# Side-chain replacements in a nanobody against a ribonuclease P protein

The target was the ribonuclease P protein component from *Thermodesulforhabdus norvegica*: MDKAISEKRQYRFRPYERLRRRSEFELVRKEGSRFKGKTFILNYMESGNSFHRLGIIVPGKYYRKAVQRNRIKRCVREWFRTHKHDLKTPGKDLVVVALPGRQDFSCKSVMKELSDLCRRAGLMNWEG

The starting binder was a 126-residue nanobody: DVQLVESGGGLVQAGGSLRLSCAASGFTVGNSNMYWGRQAPGKGREWVSGIEGGDGNTAYASSVKGRFTISRDNAKNTLYLQMNNLKPEDTALYYCVKDPYDVSTEGYSSSGNYYWGQGTQVTVSS

Backbone model:
Amino acid sequence: MDKAISEKRQYRFRPYERLRRRSEFELVRKEGSRFKGKTFILNYMESGNSFHRLGIIVPGKYYRKAVQRNRIKRCVREWFRTHKHDLKTPGKDLVVVALPGRQDFSCKSVMKELSDLCRRAGLMNWEG
Amino acid sequence: DVQLVESGGGLVQAGGSLRLSCAASGFTVGNSNMYWGRQAPGKGREWVSGIEGGDGNTAYASSVKGRFTISRDNAKNTLYLQMNNLKPEDTALYYCVKDPYDVSTEGYSSSGNYYWGQGTQVTVSS
């Protein structure tokens, strides 16, 4: 049936795609590959899963207002939801850490920086 | 304006070597994240290798790691790809790619676009 309906289901951010435990975050940050952008750090490592997972850290010391932190987190989750199928296999555990100094809180700008970091890391091809 | 001109492609037998060059103008190669991409017939544009602006850290697709080496010569403003032990599956149109970010200014170009050369054909015969 319709390819568009199938694609909508594929773009959900599922609970099993979330990094949950502190030990999982620490493992990726300590032992994984690290790529620093202007306002984000991308950490990643290969996982034992066929799917990708995401963890997000937005430090309160850099973003004091909860509305700012939640906006950043929502945009990072939206990026993952819509771009996870563009990440190369096998599955990766990703930890995204926000850095201070972000002035543009639009999802467009967040998603562009994250995609550029993934391409620097060799995790994505270009949309062709 | 940004221009990227690839050269060094050709026909080579499996196991052979080629060195691709990308002459760049309109920007400083050493200040940009630079990549080699490739497109085989009927396939999308595949990321092959990258070199970060500034520090020059390199990365490779798993299919080419250990066989290909990306490098640059900042004095000549040129990006290179040394390709050894070539295989038929390496057959593709190879592109030099500049991302929109400049490490020296810590800013994006106004367009925010990636820039692509015209490509140089690599054909590996068995």

Residues are numbered sequentially along each chain, without an antibody numbering scheme. All structures and binding outcomes here were computed, not measured.

The starting site centered on the target's helical Arg120 and its loop residue Trp126. The binder's Asn33, Tyr35 and Glu52 met Arg120, the last through a salt bridge, while its Tyr35, Trp47, Val97, Tyr114 and Trp116 lay against Trp126. Each round applied several replacements to the incumbent, the best design so far.

## Round 1: Y35F and P100G

The binder's Tyr35, in CDR1, rested on target Arg120 and Trp126, while its Pro100, in CDR3, grazed target Lys112 and Asp116. The pair of replacements was favored by the calculation and carried forward.

The binder's new Phe35 kept the same partners, suggesting that the ring mattered more than the hydroxyl, and Gly100 made no lasting contact. The pose shifted: binder Glu52 hydrogen-bonded to the backbone of target Lys36, Asn57 reached target Arg34, and Trp47 met target Ala121. Hydrogen bonds to target Asp116, Arg119 and Asn125 were lost. Either replacement could have driven the move.

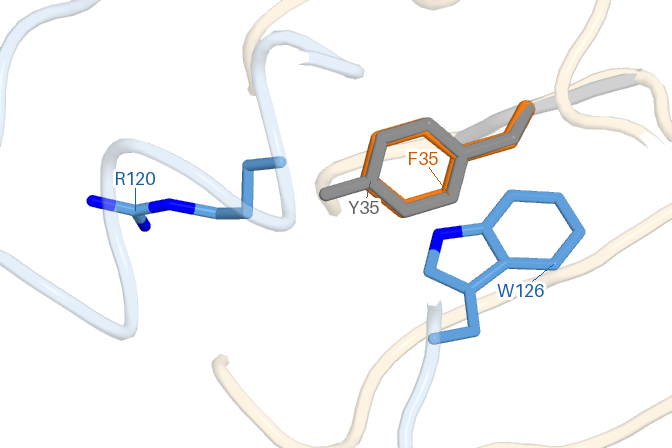
Y35F beside target Arg120 and Trp126, with the old binder laid onto the new pose (old side chain gray, new orange, target blue). These views use one predicted model apiece and draw its polar contacts as dashes; the text follows the consensus of the predictions, so the two can differ.

## Round 2: N57F and Y108W

Binder Asn57, in CDR2, lay against target Arg34, and binder Tyr108, in CDR3, had no consistent partner. Enlarging both brought a large predicted loss. The variant could not be placed with confidence, so its contacts offered no explanation.

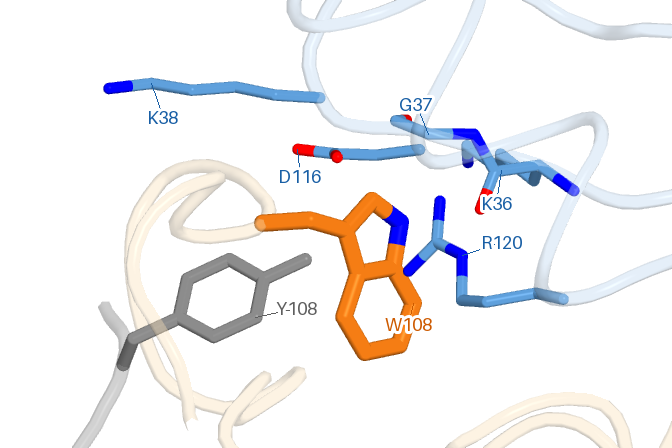
Y108W overlaid on the earlier pose, near target Lys36, Lys38, Asp116 and Arg120.

## Round 3: F35Y, S104D and N113K

The binder's Phe35 sat on target Arg120 and Trp126, whereas its Ser104 and Asn113, in CDR3, had no regular contacts. Predicted affinity fell sharply, and no reliable pose emerged. The restored hydroxyl may have suited the shifted interface poorly, but tyrosine had been accommodated at the start, and the two new charges were also suspects.

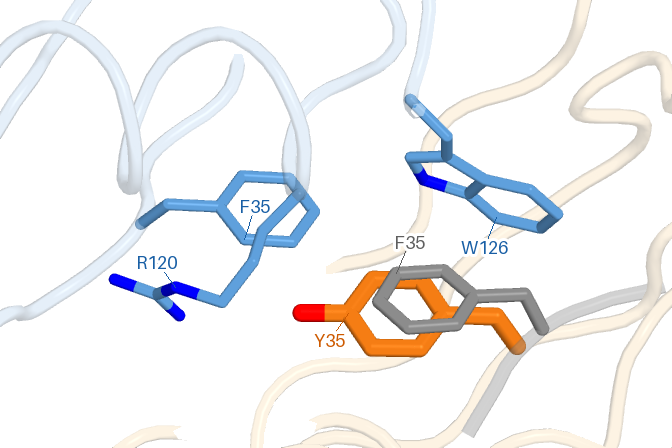
Binder F35Y with target Phe35, Arg120 and Trp126.

## Round 4: E52S, A59L and Y101R

In the binder's CDR2, Glu52 and Ala59 both touched the target's Phe35, a strand residue, and Glu52 also bonded to the backbone of target Lys36. Binder Tyr101, in CDR3, only brushed target Arg120. These replacements were predicted to strengthen binding, and the variant became the incumbent.

The pose moved again. Binder Leu59 spanned target Phe35, Tyr44 and Ala121, while Ser52 just grazed that phenylalanine and Arg101 found no stable partner. Binder Asn33 also reached target Phe35, and Ser62 hydrogen-bonded to target Glu46. Leucine plausibly covered a hydrophobic patch that alanine was too short to fill, though it was not tested alone.

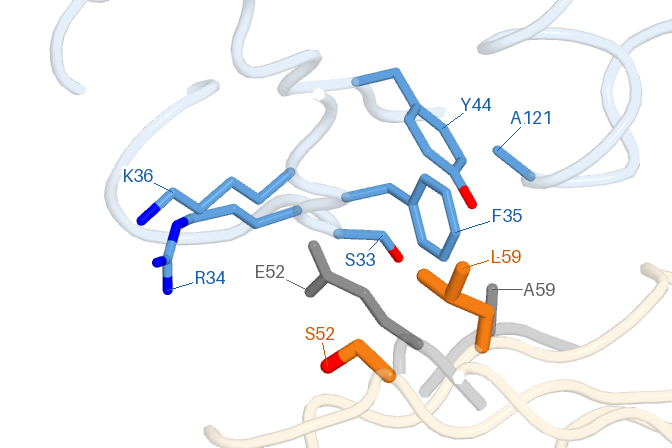
A59L and E52S near target Phe35, Lys36, Tyr44 and Ala121.

## Round 5: D99E, S104N and Y108H

In the incumbent's CDR3, Asp99 formed a salt bridge with target Arg120, Tyr108 leaned on target Asp116 and hydrogen-bonded to its backbone, and Ser104 was unengaged. The calculation strongly disfavored this set and gave no trustworthy pose. Glutamate kept the charge but may have reached too far for the salt bridge, and histidine may have missed the tyrosine's hydrogen bond.

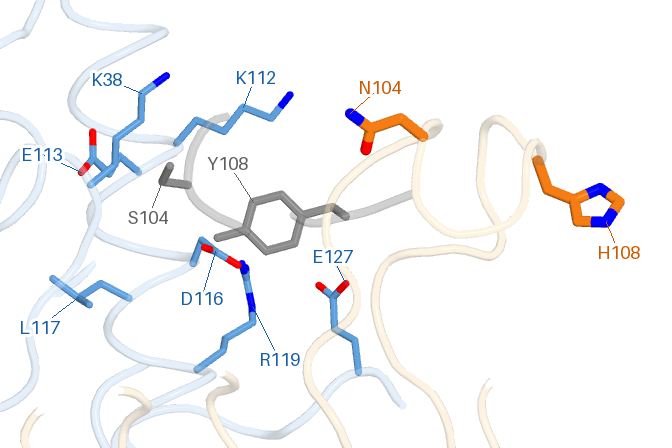
Y108H and S104N overlaid on the earlier pose, near target Lys112, Asp116 and Arg119.

## Round 6: L59A, V103G and E106D

Binder Leu59 covered target Phe35, Tyr44 and Ala121, while Val103 and Glu106 in its CDR3 had no persistent contacts. The result was a steep predicted loss, with the binder's position left uncertain. Shortening the leucine probably gave up hydrophobic packing, although glycine could also have loosened CDR3.

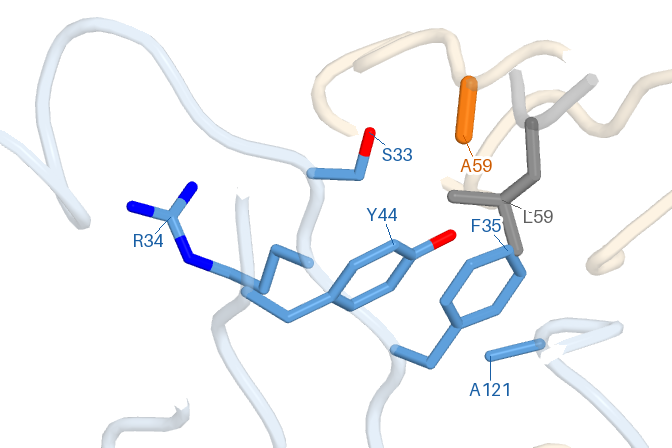
L59A facing target Phe35, Tyr44 and Ala121.

## Round 7: L59A, V103D and S104D

The same trimming of binder Leu59, on the patch around target Phe35, was combined with aspartates at its unengaged Val103 and Ser104. Predicted affinity again dropped far, and no convincing complex formed. Two such outcomes sharing L59A strengthened the case for leucine, but both variants had also lost Val103.

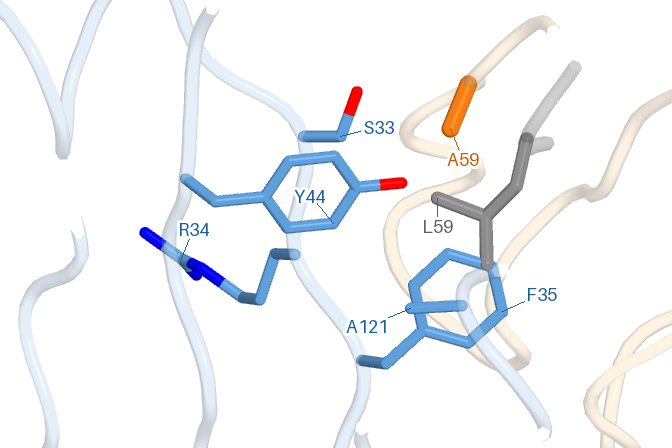
L59A beside target Arg34, Phe35, Tyr44 and Ala121.

## Round 8: D99S, V103G and E106G

Of these binder residues, only Asp99 held the target, through its salt bridge to Arg120. The combination was predicted to weaken binding greatly and had no dependable pose. Serine could not offer the arginine a countercharge, and two extra glycines may have made CDR3 harder to order.

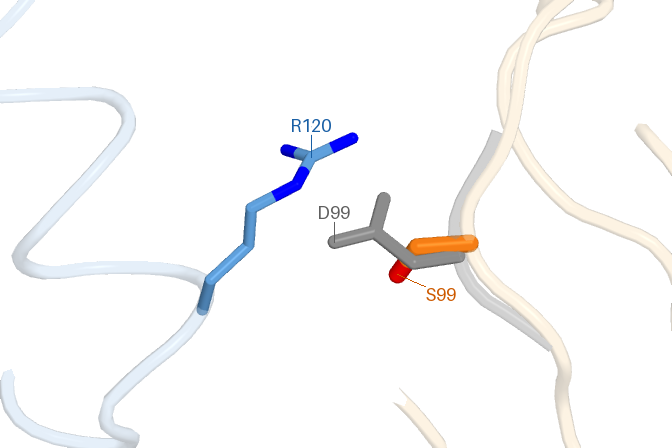
D99S overlaid on the earlier pose, next to target Arg120.

## Round 9: L59I, G107D and Y108F

Binder Leu59 lay on target Phe35, Tyr44 and Ala121, Tyr108 bonded to the backbone of target Asp116, and Gly107 had no regular partner. The variant was heavily disfavored by the calculation, which could not settle on a pose. Isoleucine branches closer to the backbone than leucine, phenylalanine lacks the hydroxyl, and aspartate restricts the backbone more than glycine. Any of these could have mattered.

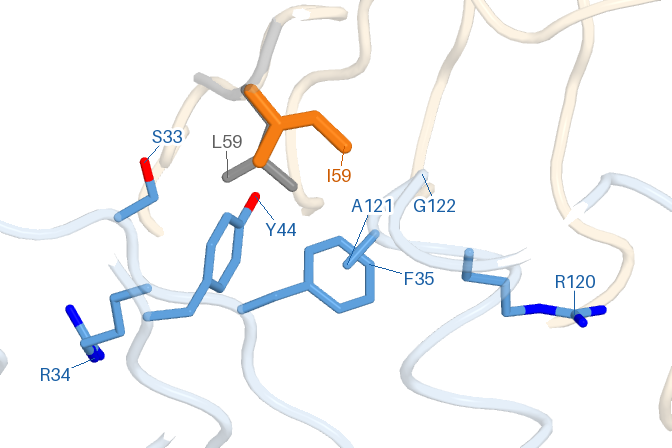
L59I overlaid on the earlier pose, near target Phe35, Tyr44 and Ala121.

## Round 10: S52R, Y108L and N113P

Binder Ser52 and Asn113 lightly touched target Phe35 and Arg120 respectively, and binder Tyr108 rested on target Asp116. A large predicted loss followed, without a credible pose. The new arginine may have been unwelcome near target Arg34 and Lys36, and proline may have distorted CDR3.

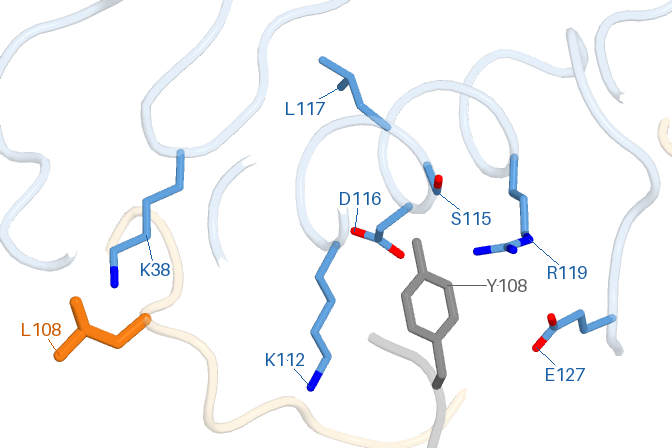
Y108L overlaid on the earlier pose, near target Ser115, Asp116 and Arg119.

## Round 11: D55Y, V103E and T105Q

The binder's Asp55, in CDR2, formed a salt bridge with target Arg34, while its Val103 and Thr105 made no sustained contact. Predicted affinity fell a long way, and the placement became unreliable. Removing the acid from beside a basic strand was the most direct explanation, though the CDR3 replacements may have contributed.

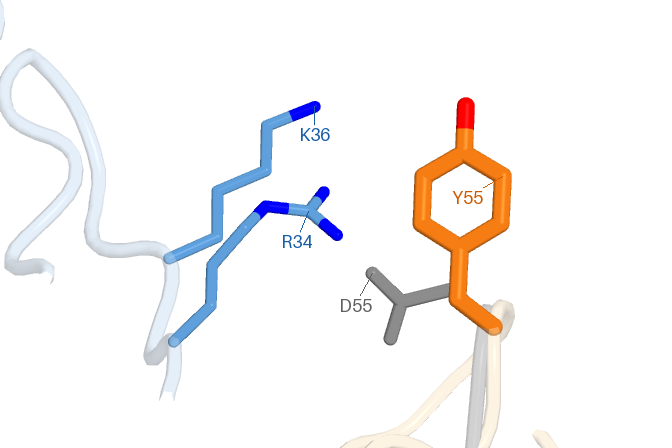
D55Y overlaid on the earlier pose, beside target Arg34 and Lys36.

## Round 12: D99N and T105I

Binder Asp99 was paired with target Arg120, and binder Thr105 was unengaged. The calculation strongly disfavored the two replacements and left the pose unresolved. Asparagine has nearly the shape of aspartate without its charge. Together with the glutamate and serine variants, this suggested that both charge and reach mattered, although each came with other replacements.

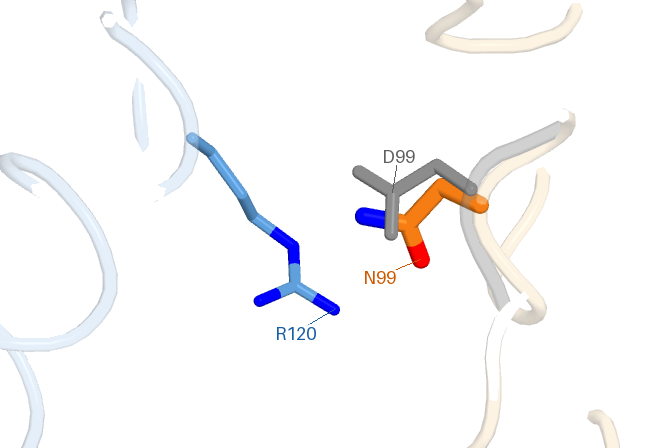
D99N overlaid on the earlier pose, facing target Arg120.

## Round 13: S52L, G107R and Y108R

Binder Ser52 skimmed target Phe35, Gly107 had no fixed partner, and Tyr108 lay against target Asp116. Binding was predicted to weaken severely, with no well-defined complex. Two added arginines could have been repelled by target Lys112, Arg119 and Arg120, and leucine may have crowded its neighbors in CDR2.

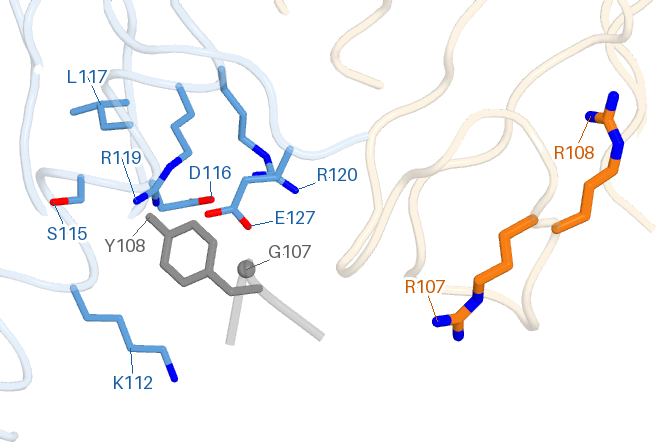
Y108R and G107R overlaid on the earlier pose, near target Lys112, Asp116, Arg119 and Arg120.

## Round 14: T58Q, R101T and Y114W

The binder's Thr58, in CDR2, and Arg101 had no lasting contacts. Its Tyr114, in CDR3, lay on target Arg120 and Trp126 and hydrogen-bonded to the latter. This set produced a predicted gain and became the incumbent.

Binder Thr101 now hydrogen-bonded to target Arg120, Trp114 kept both packing partners without the hydrogen bond, and Gln58 remained unengaged. Binder Ser52 settled against target Phe35, while Leu59 lost touch with target Tyr44. A neutral hydroxyl probably suited Arg120 better than another positive charge, and the broader indole may have packed better, but their shares could not be separated.

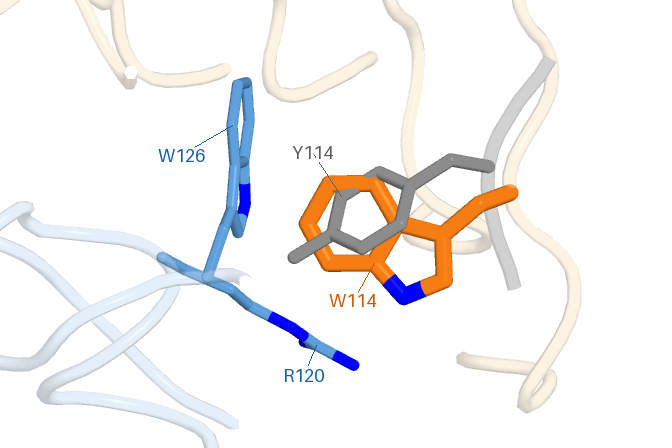
Y114W against target Arg120 and Trp126.

## Round 15: N57G, Y108H and S110N

In the new incumbent, Tyr108 lay on the target loop at Gly37 and Lys38. Binder Asn57 and Ser110 just reached target Arg34 and Arg120 respectively. Predicted affinity fell steeply.

Binder His108 only grazed target Lys36 and Lys38, Gly57 lost contact, and Asn110 stayed at the edge of target Arg120. The hydrogen bond from binder Thr101 to that arginine also disappeared. The smaller ring seemed to cover the loop less well, and CDR3 may have been disturbed more widely.

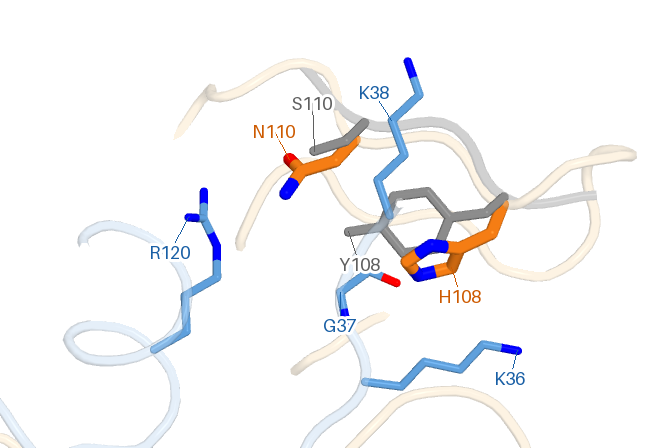
Y108H and S110N with target Lys36, Gly37, Lys38 and Arg120.

## Round 16: F35Q, D55W and Y108W

The binder's Phe35 rested on target Arg120 and Trp126, its Asp55 paired with target Arg34, and its Tyr108 covered target Gly37 and Lys38. Replacing them gave a major predicted loss and no believable pose. Giving up a central aromatic ring and a salt bridge together was a likely cause, so little could be inferred about the tryptophan at 108.

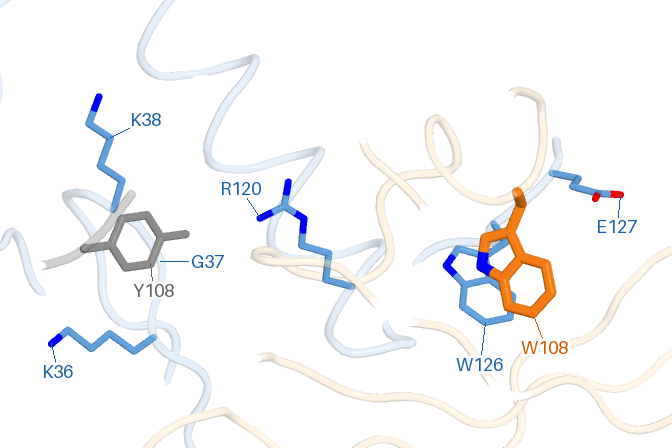
Y108W overlaid on the earlier pose, near target Lys36, Gly37 and Lys38.

## Round 17: S52D, S110T and W114Q

Binder Ser52 sat against target Phe35, Ser110 brushed target Arg120, and Trp114 covered target Arg120 and Trp126. The calculation disfavored this variant by a wide margin and could not position it reliably. Glutamine lacked the indole's broad face, and aspartate may have been costly to bury against a phenyl ring.

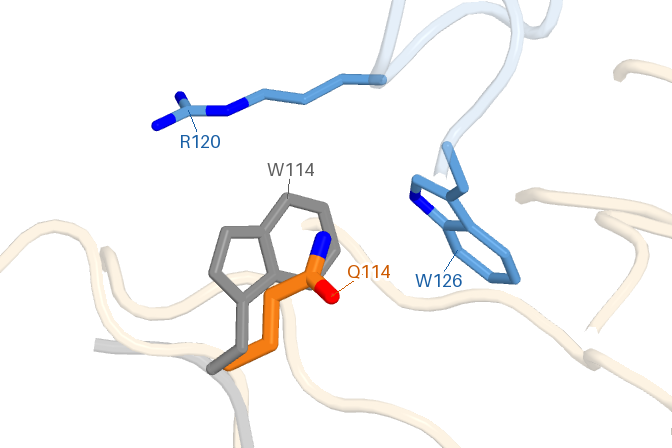
W114Q overlaid on the earlier pose, beside target Arg120 and Trp126.

## The resulting design

The best design was the incumbent from round 14: DVQLVESGGGLVQAGGSLRLSCAASGFTVGNSNMFWGRQAPGKGREWVSGISGGDGNQLYASSVKGRFTISRDNAKNTLYLQMNNLKPEDTALYYCVKDGTDVSTEGYSSSGNWYWGQGTQVTVSS

It carried Y35F, E52S, T58Q, A59L, P100G, Y101T (by way of arginine) and Y114W. Its predicted affinity was far above that of the starting nanobody, though the modelled interface was only moderately confident.

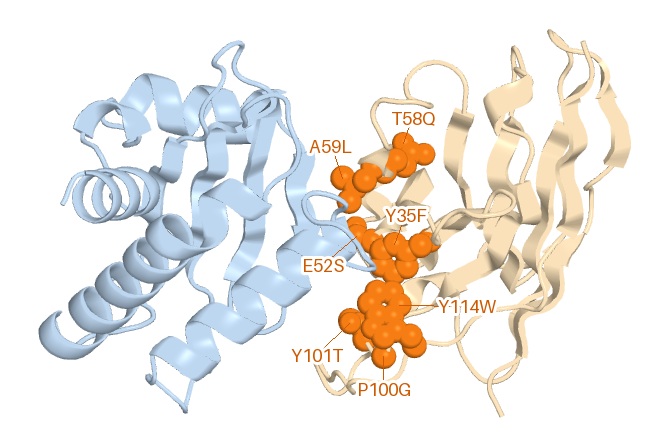
The final complex, with the target pale blue, the binder pale orange and side chains that differ from the start as orange spheres.

## What the target wants from a binder

The predictions favored an aromatic and hydrophobic surface around target Arg120 and Trp126. Binder Phe35 and Trp114 lay against both, supported at Trp126 by Val97 and the framework residues Trp47 and Trp116. Target Arg120 also took polar partners: a short acid at binder position 99, a hydroxyl at 101 and a hydrogen bond from Trp47 to its backbone.

On the target's strand, the calculation favored leucine at binder position 59 across target Phe35 and Ala121, with Asn33 and a small, neutral Ser52 also against that ring. Binder Asp55 supplied a countercharge for target Arg34, and Tyr108 covered the adjoining target Gly37 and Lys38.

The predictions argued against giving up binder Asp55 or Asp99, shortening or reshaping Leu59, putting glutamine in place of the rings at 35 or 114, exchanging Tyr108, or putting a bulky or charged residue in place of Ser52. Because replacements always came in groups, these preferences are inferences about individual positions, and whether any of the designs binds remains untested.